A nanobody against the CRISPR-associated protein Cse2

The starting design is a nanobody that sits against the end of a helix and the following loop in Cse2, a CRISPR-associated protein from Gammaproteobacteria. All structures and outcomes here come from computer prediction, and none has been measured in an assay.

Target sequence: MKTYHIINENDQKALKTWHKSLQDNRGERARLRRVSNSDDVLLTSAFAGFLQQMPGYWGVAPDATGIGFSDAAMVAAVLARVKDASPEQSFATSLAKPKEKGGKVPMSELRFQQLQKSRTEQEFFTRLCRAVDLLGGKVNILSLADSILHWLREFRFAPASRPQDRLAVRWASDYYAAFKD

Starting nanobody: QVQLVETGGGLVQAGGSLRLSCAASGRTSRINVMAWFRQAPGTEREFVALISRRGYPYYADSVKGRFVISRDNDKNMAYLQMNSLKSEDTAIYYCGAIEDIDYDLLLSVEGYDYWGQGTQVTVSS

Predicted complex (target, then binder):
Amino acid sequence: MKTYHIINENDQKALKTWHKSLQDNRGERARLRRVSNSDDVLLTSAFAGFLQQMPGYWGVAPDATGIGFSDAAMVAAVLARVKDASPEQSFATSLAKPKEKGGKVPMSELRFQQLQKSRTEQEFFTRLCRAVDLLGGKVNILSLADSILHWLREFRFAPASRPQDRLAVRWASDYYAAFKD
Amino acid sequence: QVQLVETGGGLVQAGGSLRLSCAASGRTSRINVMAWFRQAPGTEREFVALISRRGYPYYADSVKGRFVISRDNDKNMAYLQMNSLKSEDTAIYYCGAIEDIDYDLLLSVEGYDYWGQGTQVTVSS
Repeated sequence: MKTYHIINENDQKALKTWHKSLQDNRGERARLRRVSNSDDVLLTSAFAGFLQQMPGYWGVAPDATGIGFSDAAMVAAVLARVKDASPEQSFATSLAKPKEKGGKVPMSELRFQQLQKSRTEQEFFTRLCRAVDLLGGKVNILSLADSILHWLREFRFAPASRPQDRLAVRWASDYYAAFKD
Repeated sequence: QVQLVETGGGLVQAGGSLRLSCAASGRTSRINVMAWFRQAPGTEREFVALISRRGYPYYADSVKGRFVISRDNDKNMAYLQMNSLKSEDTAIYYCGAIEDIDYDLLLSVEGYDYWGQGTQVTVSS
């Protein structure tokens, strides 16, 4: 399996650079974090700044094969809530691993299943923001961005025919494997 | 099995409009994508537009802003509203459908499980 299904190396570089730049632009970060609906960022200068730093095909192709405005909006809004971009493990793995040995699992099995089975894009956004909060804002932003884009594609169209290409299979594999410890 | 039947083709003057319909029958509950392709004489069948079960469309660059795809899941219909028609739009238009999505093949003939027999669209200058 490829590490990332949607984002290529150029996307990965741009996301890391942009997210790091938010450390020096607290006003833009705050505007992206305050939204209760990811589409609310579309009219902000902070979101325009995000698109300027991403490859030119972000926000241009609003469909199954591209990264449209609402896709980019959800990525920007959710990732702005990440305080510490830790590359150590996948997003789904982090939800199953306590911060300290013997500690509490950050996201319960029930809530993890509810996140995967979100019924609307708004519900998914709200639950993702909660998940980032449960992780104390320490998240692999590339895994998170790729997962967001992958979920939106499958939500709007359908899970891929091959199991290995499905987000649900990848997430379950990571979550439950980590949980065994 | 799924059967697809296109209707609405015909002759239209450049700048005019035409609406194509695609009726799906049979075991339609598993159709995830409906699409339109077209083929002009001497060319390969090329992608025009697609729409998901949830109503998310995608268009070839050559038709963006002029064509609108829509879908009625209750009637198992897909529609292609073609506006500002050009002579280059002259082709046989085919309806296609996907049950099992391969995202690498979404814009390719090979990615589609079912095809209609086509309807001729001719745009006169």

Residues are numbered sequentially along each chain, not by an antibody scheme. In the binder's CDR1, Asn32 rests on target Ala158 and Val33 on target Phe157. CDR2 meets the target's helical residues Phe155 to Phe157 and reaches its Glu121, while CDR3 lies along the target between Arg153 and Ser161. Every mutation is in the binder, and each trial is compared with the working design, the best one so far.

1. What does Y56R do in CDR2, where Tyr56 hydrogen-bonds to target Glu121 and packs against Arg156 and Phe157? Predicted affinity decreases sharply, and no reliable pose emerges. Arginine could in principle pair with Glu121, but it probably suffers from losing the aromatic ring and from bringing positive charge next to Arg156.

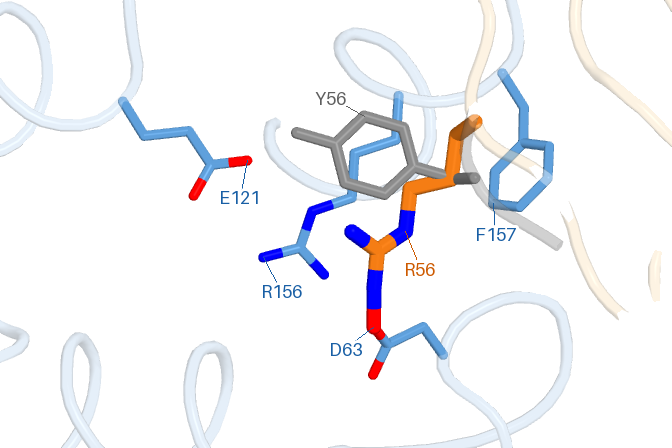
Y56R near target Glu121, Arg156 and Phe157, with the old side chain gray, the new one orange and target residues blue. The close-ups each come from a single predicted structure, whose polar contacts are dashed; the discussion ignores those that don't recur across predictions.

2. How does I101N fare in CDR3, where Ile101 lies against target Phe157 and Ala158 and forms a backbone-to-backbone hydrogen bond with Ser161? It comes out far behind in the prediction, with no dependable placement on the target. A polar amide is likely a poor partner for this nonpolar patch.

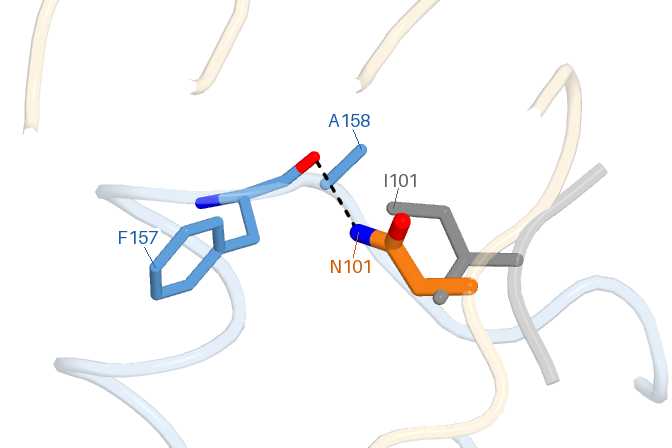
I101N beside target Phe157 and Ala158.

3. What happens with Y103L, given that Tyr103 in CDR3 packs against target Arg153, Phe157 and Ala160 and hydrogen-bonds to the Ala158 backbone? The mutation is predicted to destabilize the complex greatly, and the pose becomes uncertain. Leucine is hydrophobic, but presumably cannot replace the ring's reach or the hydroxyl's bonding.

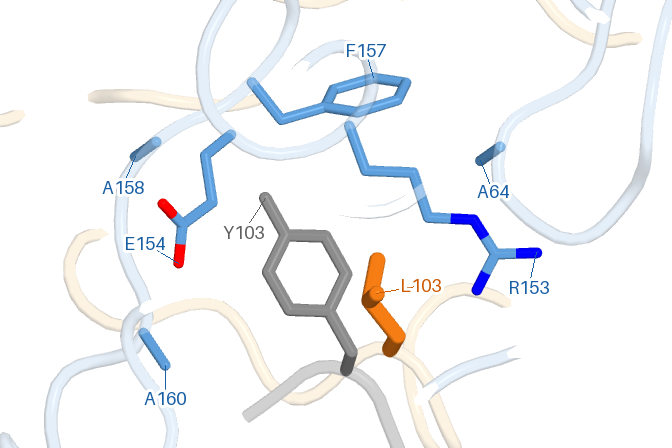
Y103L among target Arg153, Phe157, Ala158 and Ala160.

4. What comes of Y58T in CDR2, where Tyr58 only grazes target Asp63 and Thr65? Predicted affinity increases, and this variant becomes the working design. Thr58 packs against Asp63 and hydrogen-bonds to the backbone of Ala64. A short polar side chain seems to fit this target loop more closely than a bulky ring does.

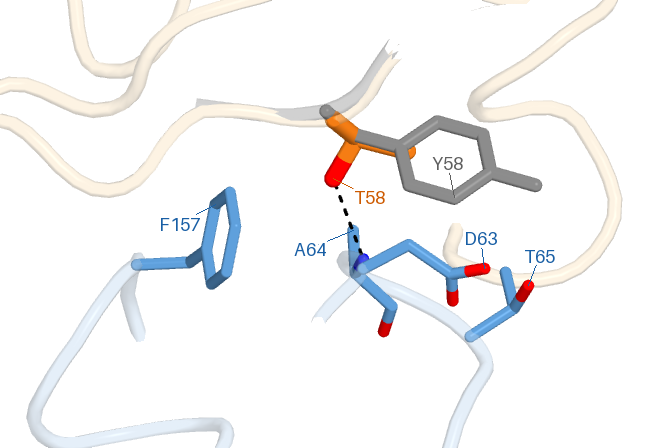
Y58T beside target Asp63, Ala64 and Thr65.

5. How does S52E play out in CDR2, where Ser52 hydrogen-bonds to the backbone of target Arg156 and touches Phe157? The variant is predicted to bind far worse, and cannot be placed with confidence. Glutamate is probably too long for a site so near the target backbone, and unlike serine its charged side chain cannot donate a hydrogen bond.

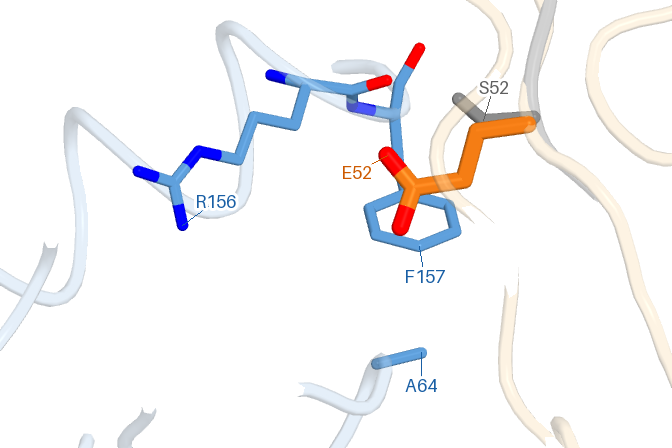
S52E laid onto the earlier design's pose, with target Ala64, Arg156 and Phe157.

6. What about Y56T, at the tyrosine that bonds to target Glu121 and leans on Arg156 and Phe157? It is far inferior by the score and yields no trustworthy pose. Threonine keeps a hydroxyl, but is likely too short to reach Glu121 or cover the surface that the ring covers.

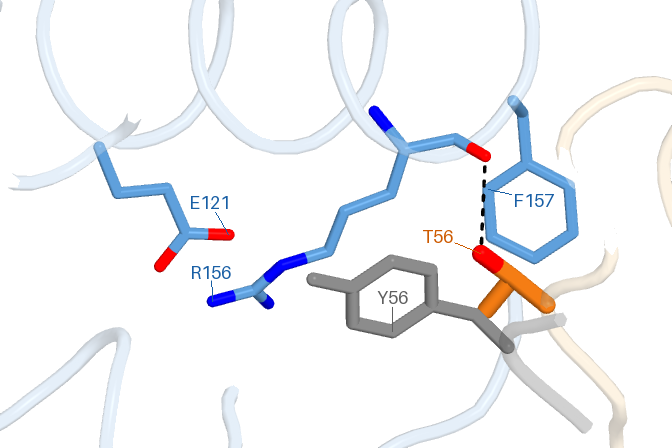
Y56T with target Glu121, Arg156 and Phe157.

7. Where does Y103I lead, when Tyr103 now bonds to the backbones of target Arg153 and Ala158 and packs against Arg153, Phe157 and Ala160? Predicted affinity decreases steeply. Ile103 keeps only the packing on Arg153. Binder Leu50 and Tyr56 also lose Phe157, and Thr58 loses its packing on Asp63, suggesting that Tyr103 helps hold the whole nanobody in position.

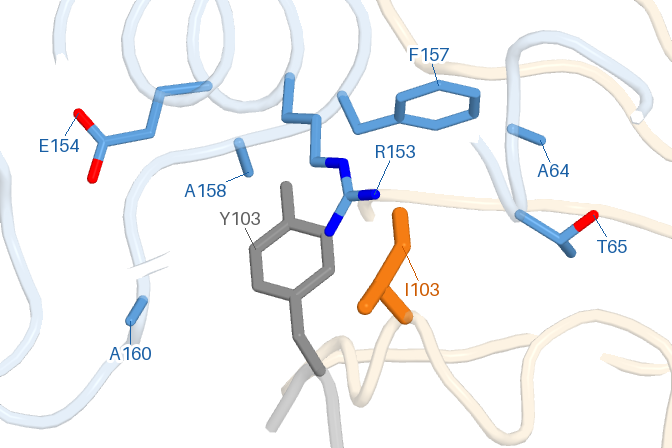
Y103I among target Arg153, Phe157, Ala158 and Ala160.

8. What is the effect of P57I in CDR2, where Pro57 just brushes target Pro62 and Asp63? The variant falls far behind in the prediction. Ile57 makes no lasting contact with the target, but losing so faint a touch hardly explains the result. Proline's rigid backbone may shape the loop that presents Tyr56 and Thr58.

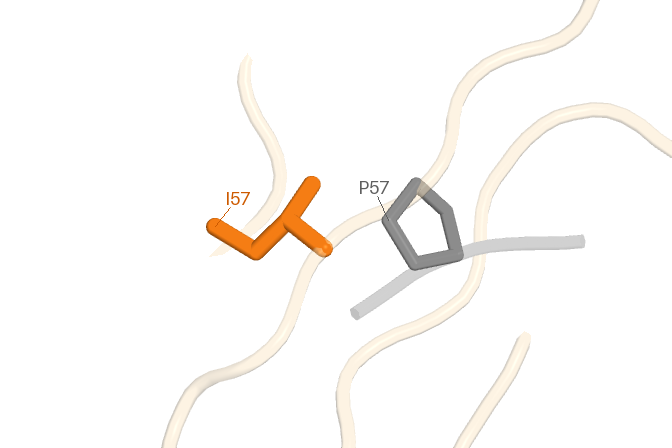
P57I, with no target residue close enough to be drawn.

9. What follows from L50G in CDR2, where Leu50 rests against target Phe157? It is predicted to destabilize the complex severely. Gly50 has no steady contact with the target. Removing the side chain probably leaves a gap beside the phenylalanine ring and may also loosen the binder's own strand.

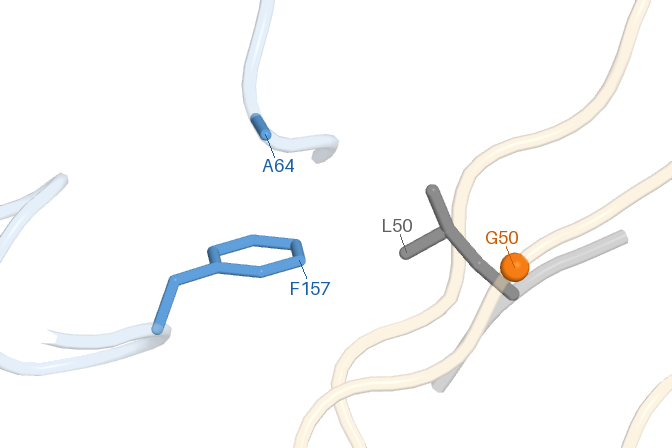
L50G near target Ala64 and Phe157.

10. What does L107S do in CDR3, where Leu107 lightly touches target Thr65? The variant is predicted to bind worse. Ser107 makes no sustained contact with the target. Even a light nonpolar touch may be useful here, or leucine may help support the fold of CDR3.

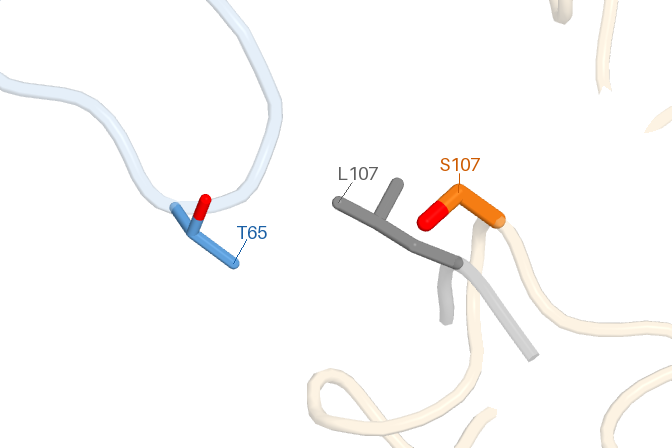
L107S near target Thr65.

11. How does Y103L fare with Thr58 in place, and with Tyr103 packed against target Arg153, Phe157 and Ala160 and bonded to the Arg153 and Ala158 backbones? Predicted affinity again decreases greatly. Leu103 touches Arg153 and Phe157 but forms no hydrogen bond. Binder Leu106 gains contact with Phe157, while Tyr56 loses it and Ile101 loses its backbone-to-backbone bond with Ser161. Hydrophobic packing alone appears insufficient at this position.

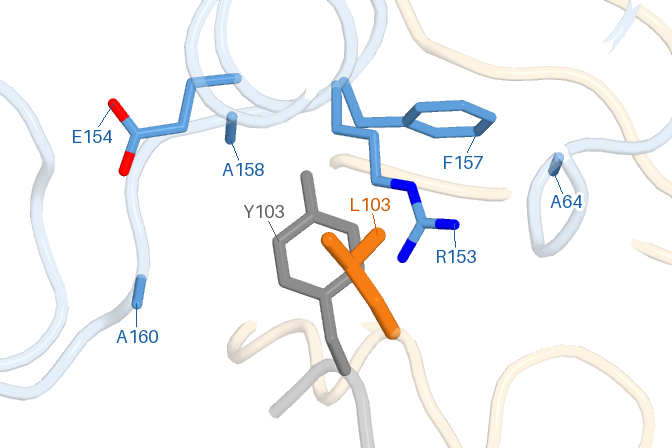
Y103L in the Thr58 design, with target Arg153, Phe157, Ala158 and Ala160.

12. What happens with V33I in CDR1, where Val33 now only skims target Phe157? It comes out ahead in the prediction and joins Y58T in the working design. Ile33 also touches Phe157 only lightly, so the contacts do not explain the gain. The extra carbon may fill a little space near the ring.

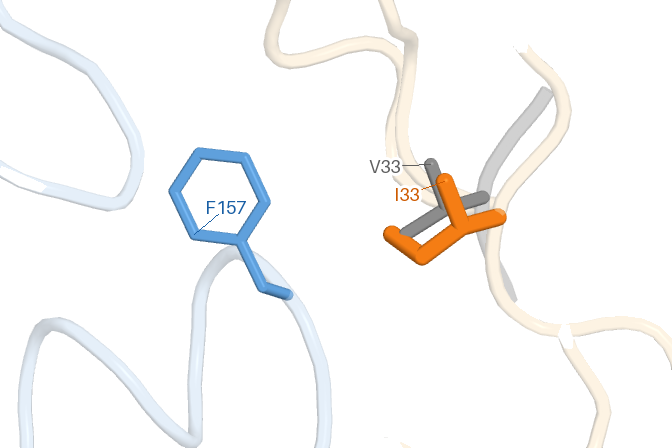
V33I beside target Phe157.

13. What does Y56R give alongside Ile33 and Thr58, with Tyr56 still bonded to target Glu121 and packed against Arg156 and Phe157? It is far inferior by the score, once more without a reliable pose. The mutations carried forward evidently do not make up for replacing this ring with a flexible, charged chain.

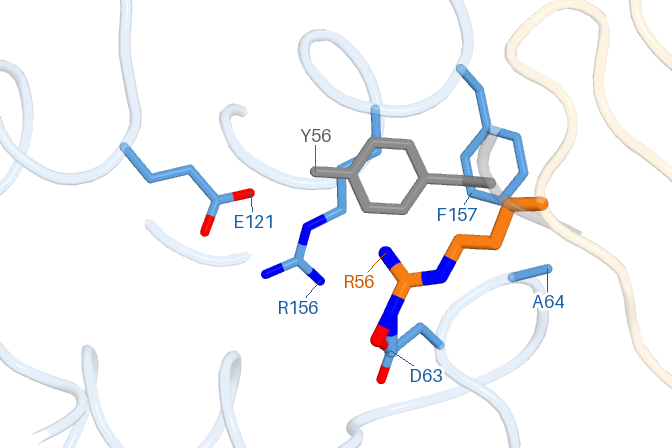
Y56R in the Ile33 and Thr58 design, with target Glu121, Arg156 and Phe157.

14. How does Y56W compare at the same tyrosine, with its bond to target Glu121 and its packing on Arg156 and Phe157? Predicted affinity decreases, though less than with arginine or threonine. Trp56 keeps the packing but loses the hydrogen bond. This suggests that an aromatic ring does much of the work and that tyrosine's hydroxyl adds to it.

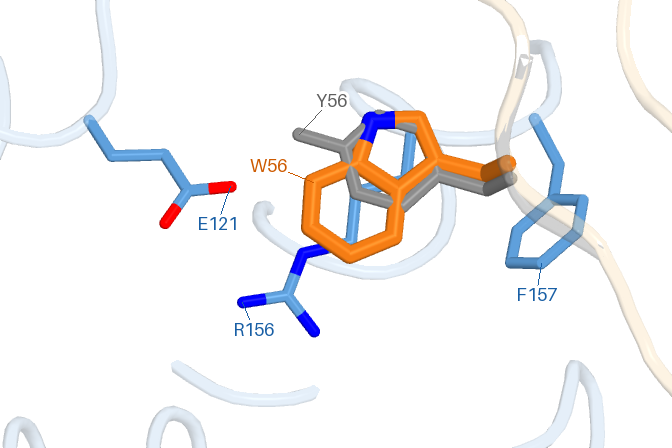
Y56W with target Glu121, Arg156 and Phe157.

15. What comes of I101T, when Ile101 now packs against target Ala158 and hydrogen-bonds to Ser161 through its backbone? The variant is predicted to bind worse. Thr101 preserves the backbone bonding but loses the packing on Ala158. Threonine is branched like isoleucine, yet its hydroxyl probably suits the nonpolar surface less well.

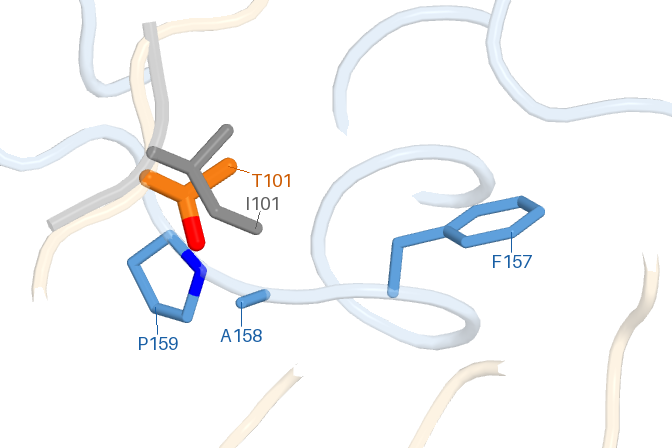
I101T near target Phe157, Ala158 and Pro159.

16. And what of I101V, at that same isoleucine resting on target Ala158 and bonded through its backbone to Ser161? Predicted affinity is essentially unchanged, and the working design keeps Ile101. Val101 retains both the packing and the bonding. Since valine and threonine are similar in shape, nonpolar character seems to matter more here than the extra carbon.

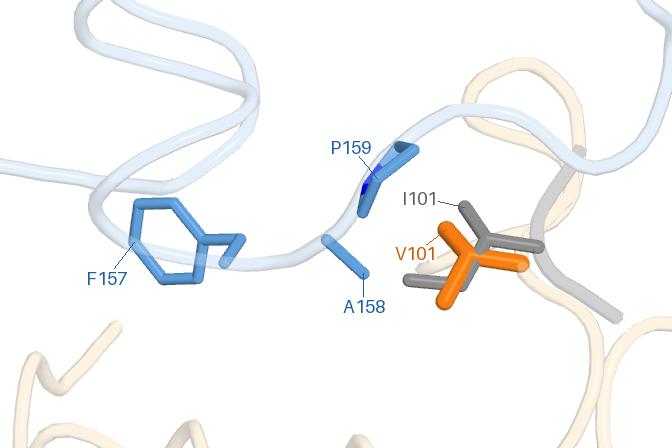
I101V near target Phe157, Ala158 and Pro159.

17. What is the effect of T58R, where Thr58 packs against target Asp63 and bonds to the Ala64 backbone? It is predicted to destabilize the complex. Arg58 gives up those contacts and lies against Phe157, forming no salt bridge with Asp63. Binder Ile33 gains packing on Phe157, but Tyr56 loses its bond to Glu121. The long side chain probably cannot fit against the loop as threonine does, and disturbs its neighbors.

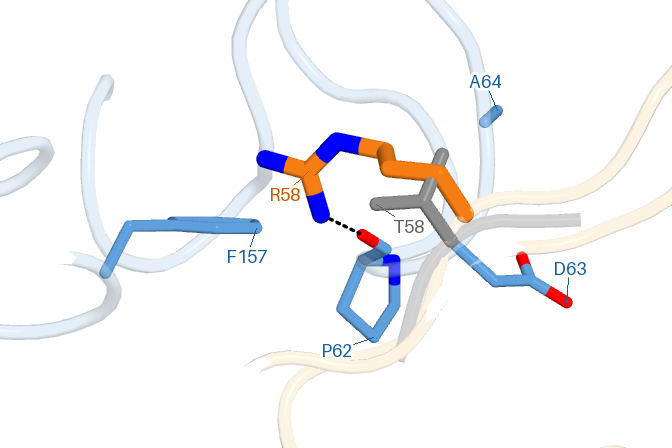
T58R among target Pro62, Asp63, Ala64 and Phe157.

18. How does D100H fare in CDR3, where Asp100 packs against target Ser161? It is superior by the score and enters the working design. His100 only grazes Ser161. Neighboring Ile101 gains packing on Ala160 and gives up a hydrogen bond to Ser161, though the backbone-to-backbone bond remains. The benefit may come from this resettling of the loop or from removing a negative charge, but the contacts leave the cause unclear.

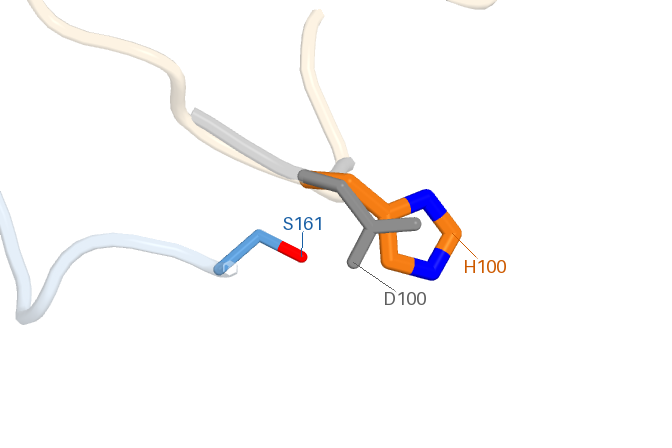
D100H beside target Ser161.

The best design overall is V33I/Y58T/D100H. It is predicted to bind far better than the starting nanobody, and its interface is modelled with confidence.

Final nanobody: QVQLVETGGGLVQAGGSLRLSCAASGRTSRINIMAWFRQAPGTEREFVALISRRGYPTYADSVKGRFVISRDNDKNMAYLQMNSLKSEDTAIYYCGAIEHIDYDLLLSVEGYDYWGQGTQVTVSS

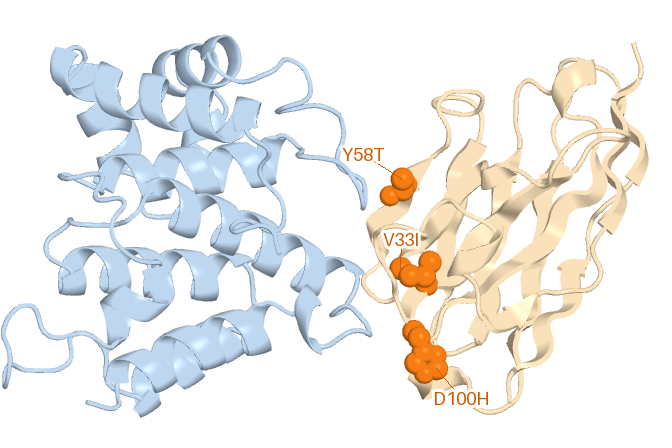
The final complex, with the target pale blue, the binder pale orange and the side chains that differ from the start as orange spheres.

For this target, the predictions favor a binder that encloses Phe157 and hydrogen-bonds to the backbone around it. Binder Tyr56 and Tyr103 appear central, each combining an aromatic surface with hydrogen bonding: Tyr56 to target Glu121, and Tyr103 to the Arg153 and Ala158 backbones. Around Phe157, the binder does best with hydrophobic Leu50 and Ile33 and small Ser52. Position 101 calls for a branched nonpolar side chain, isoleucine or valine, against target Ala158.

At the edges, the predictions favor short, polar Thr58 against target Asp63 and Ala64, Leu107 near target Thr65, histidine over aspartate at position 100, and keeping Pro57. Binder Asn32 and Arg54 also touch the target, but no trial tests them. The changes they disfavor are nonaromatic replacements for Tyr56 or Tyr103, tryptophan at 56, long charged side chains at 52 or 58, polar ones at 101, and stripping back the leucines at 50 or 107.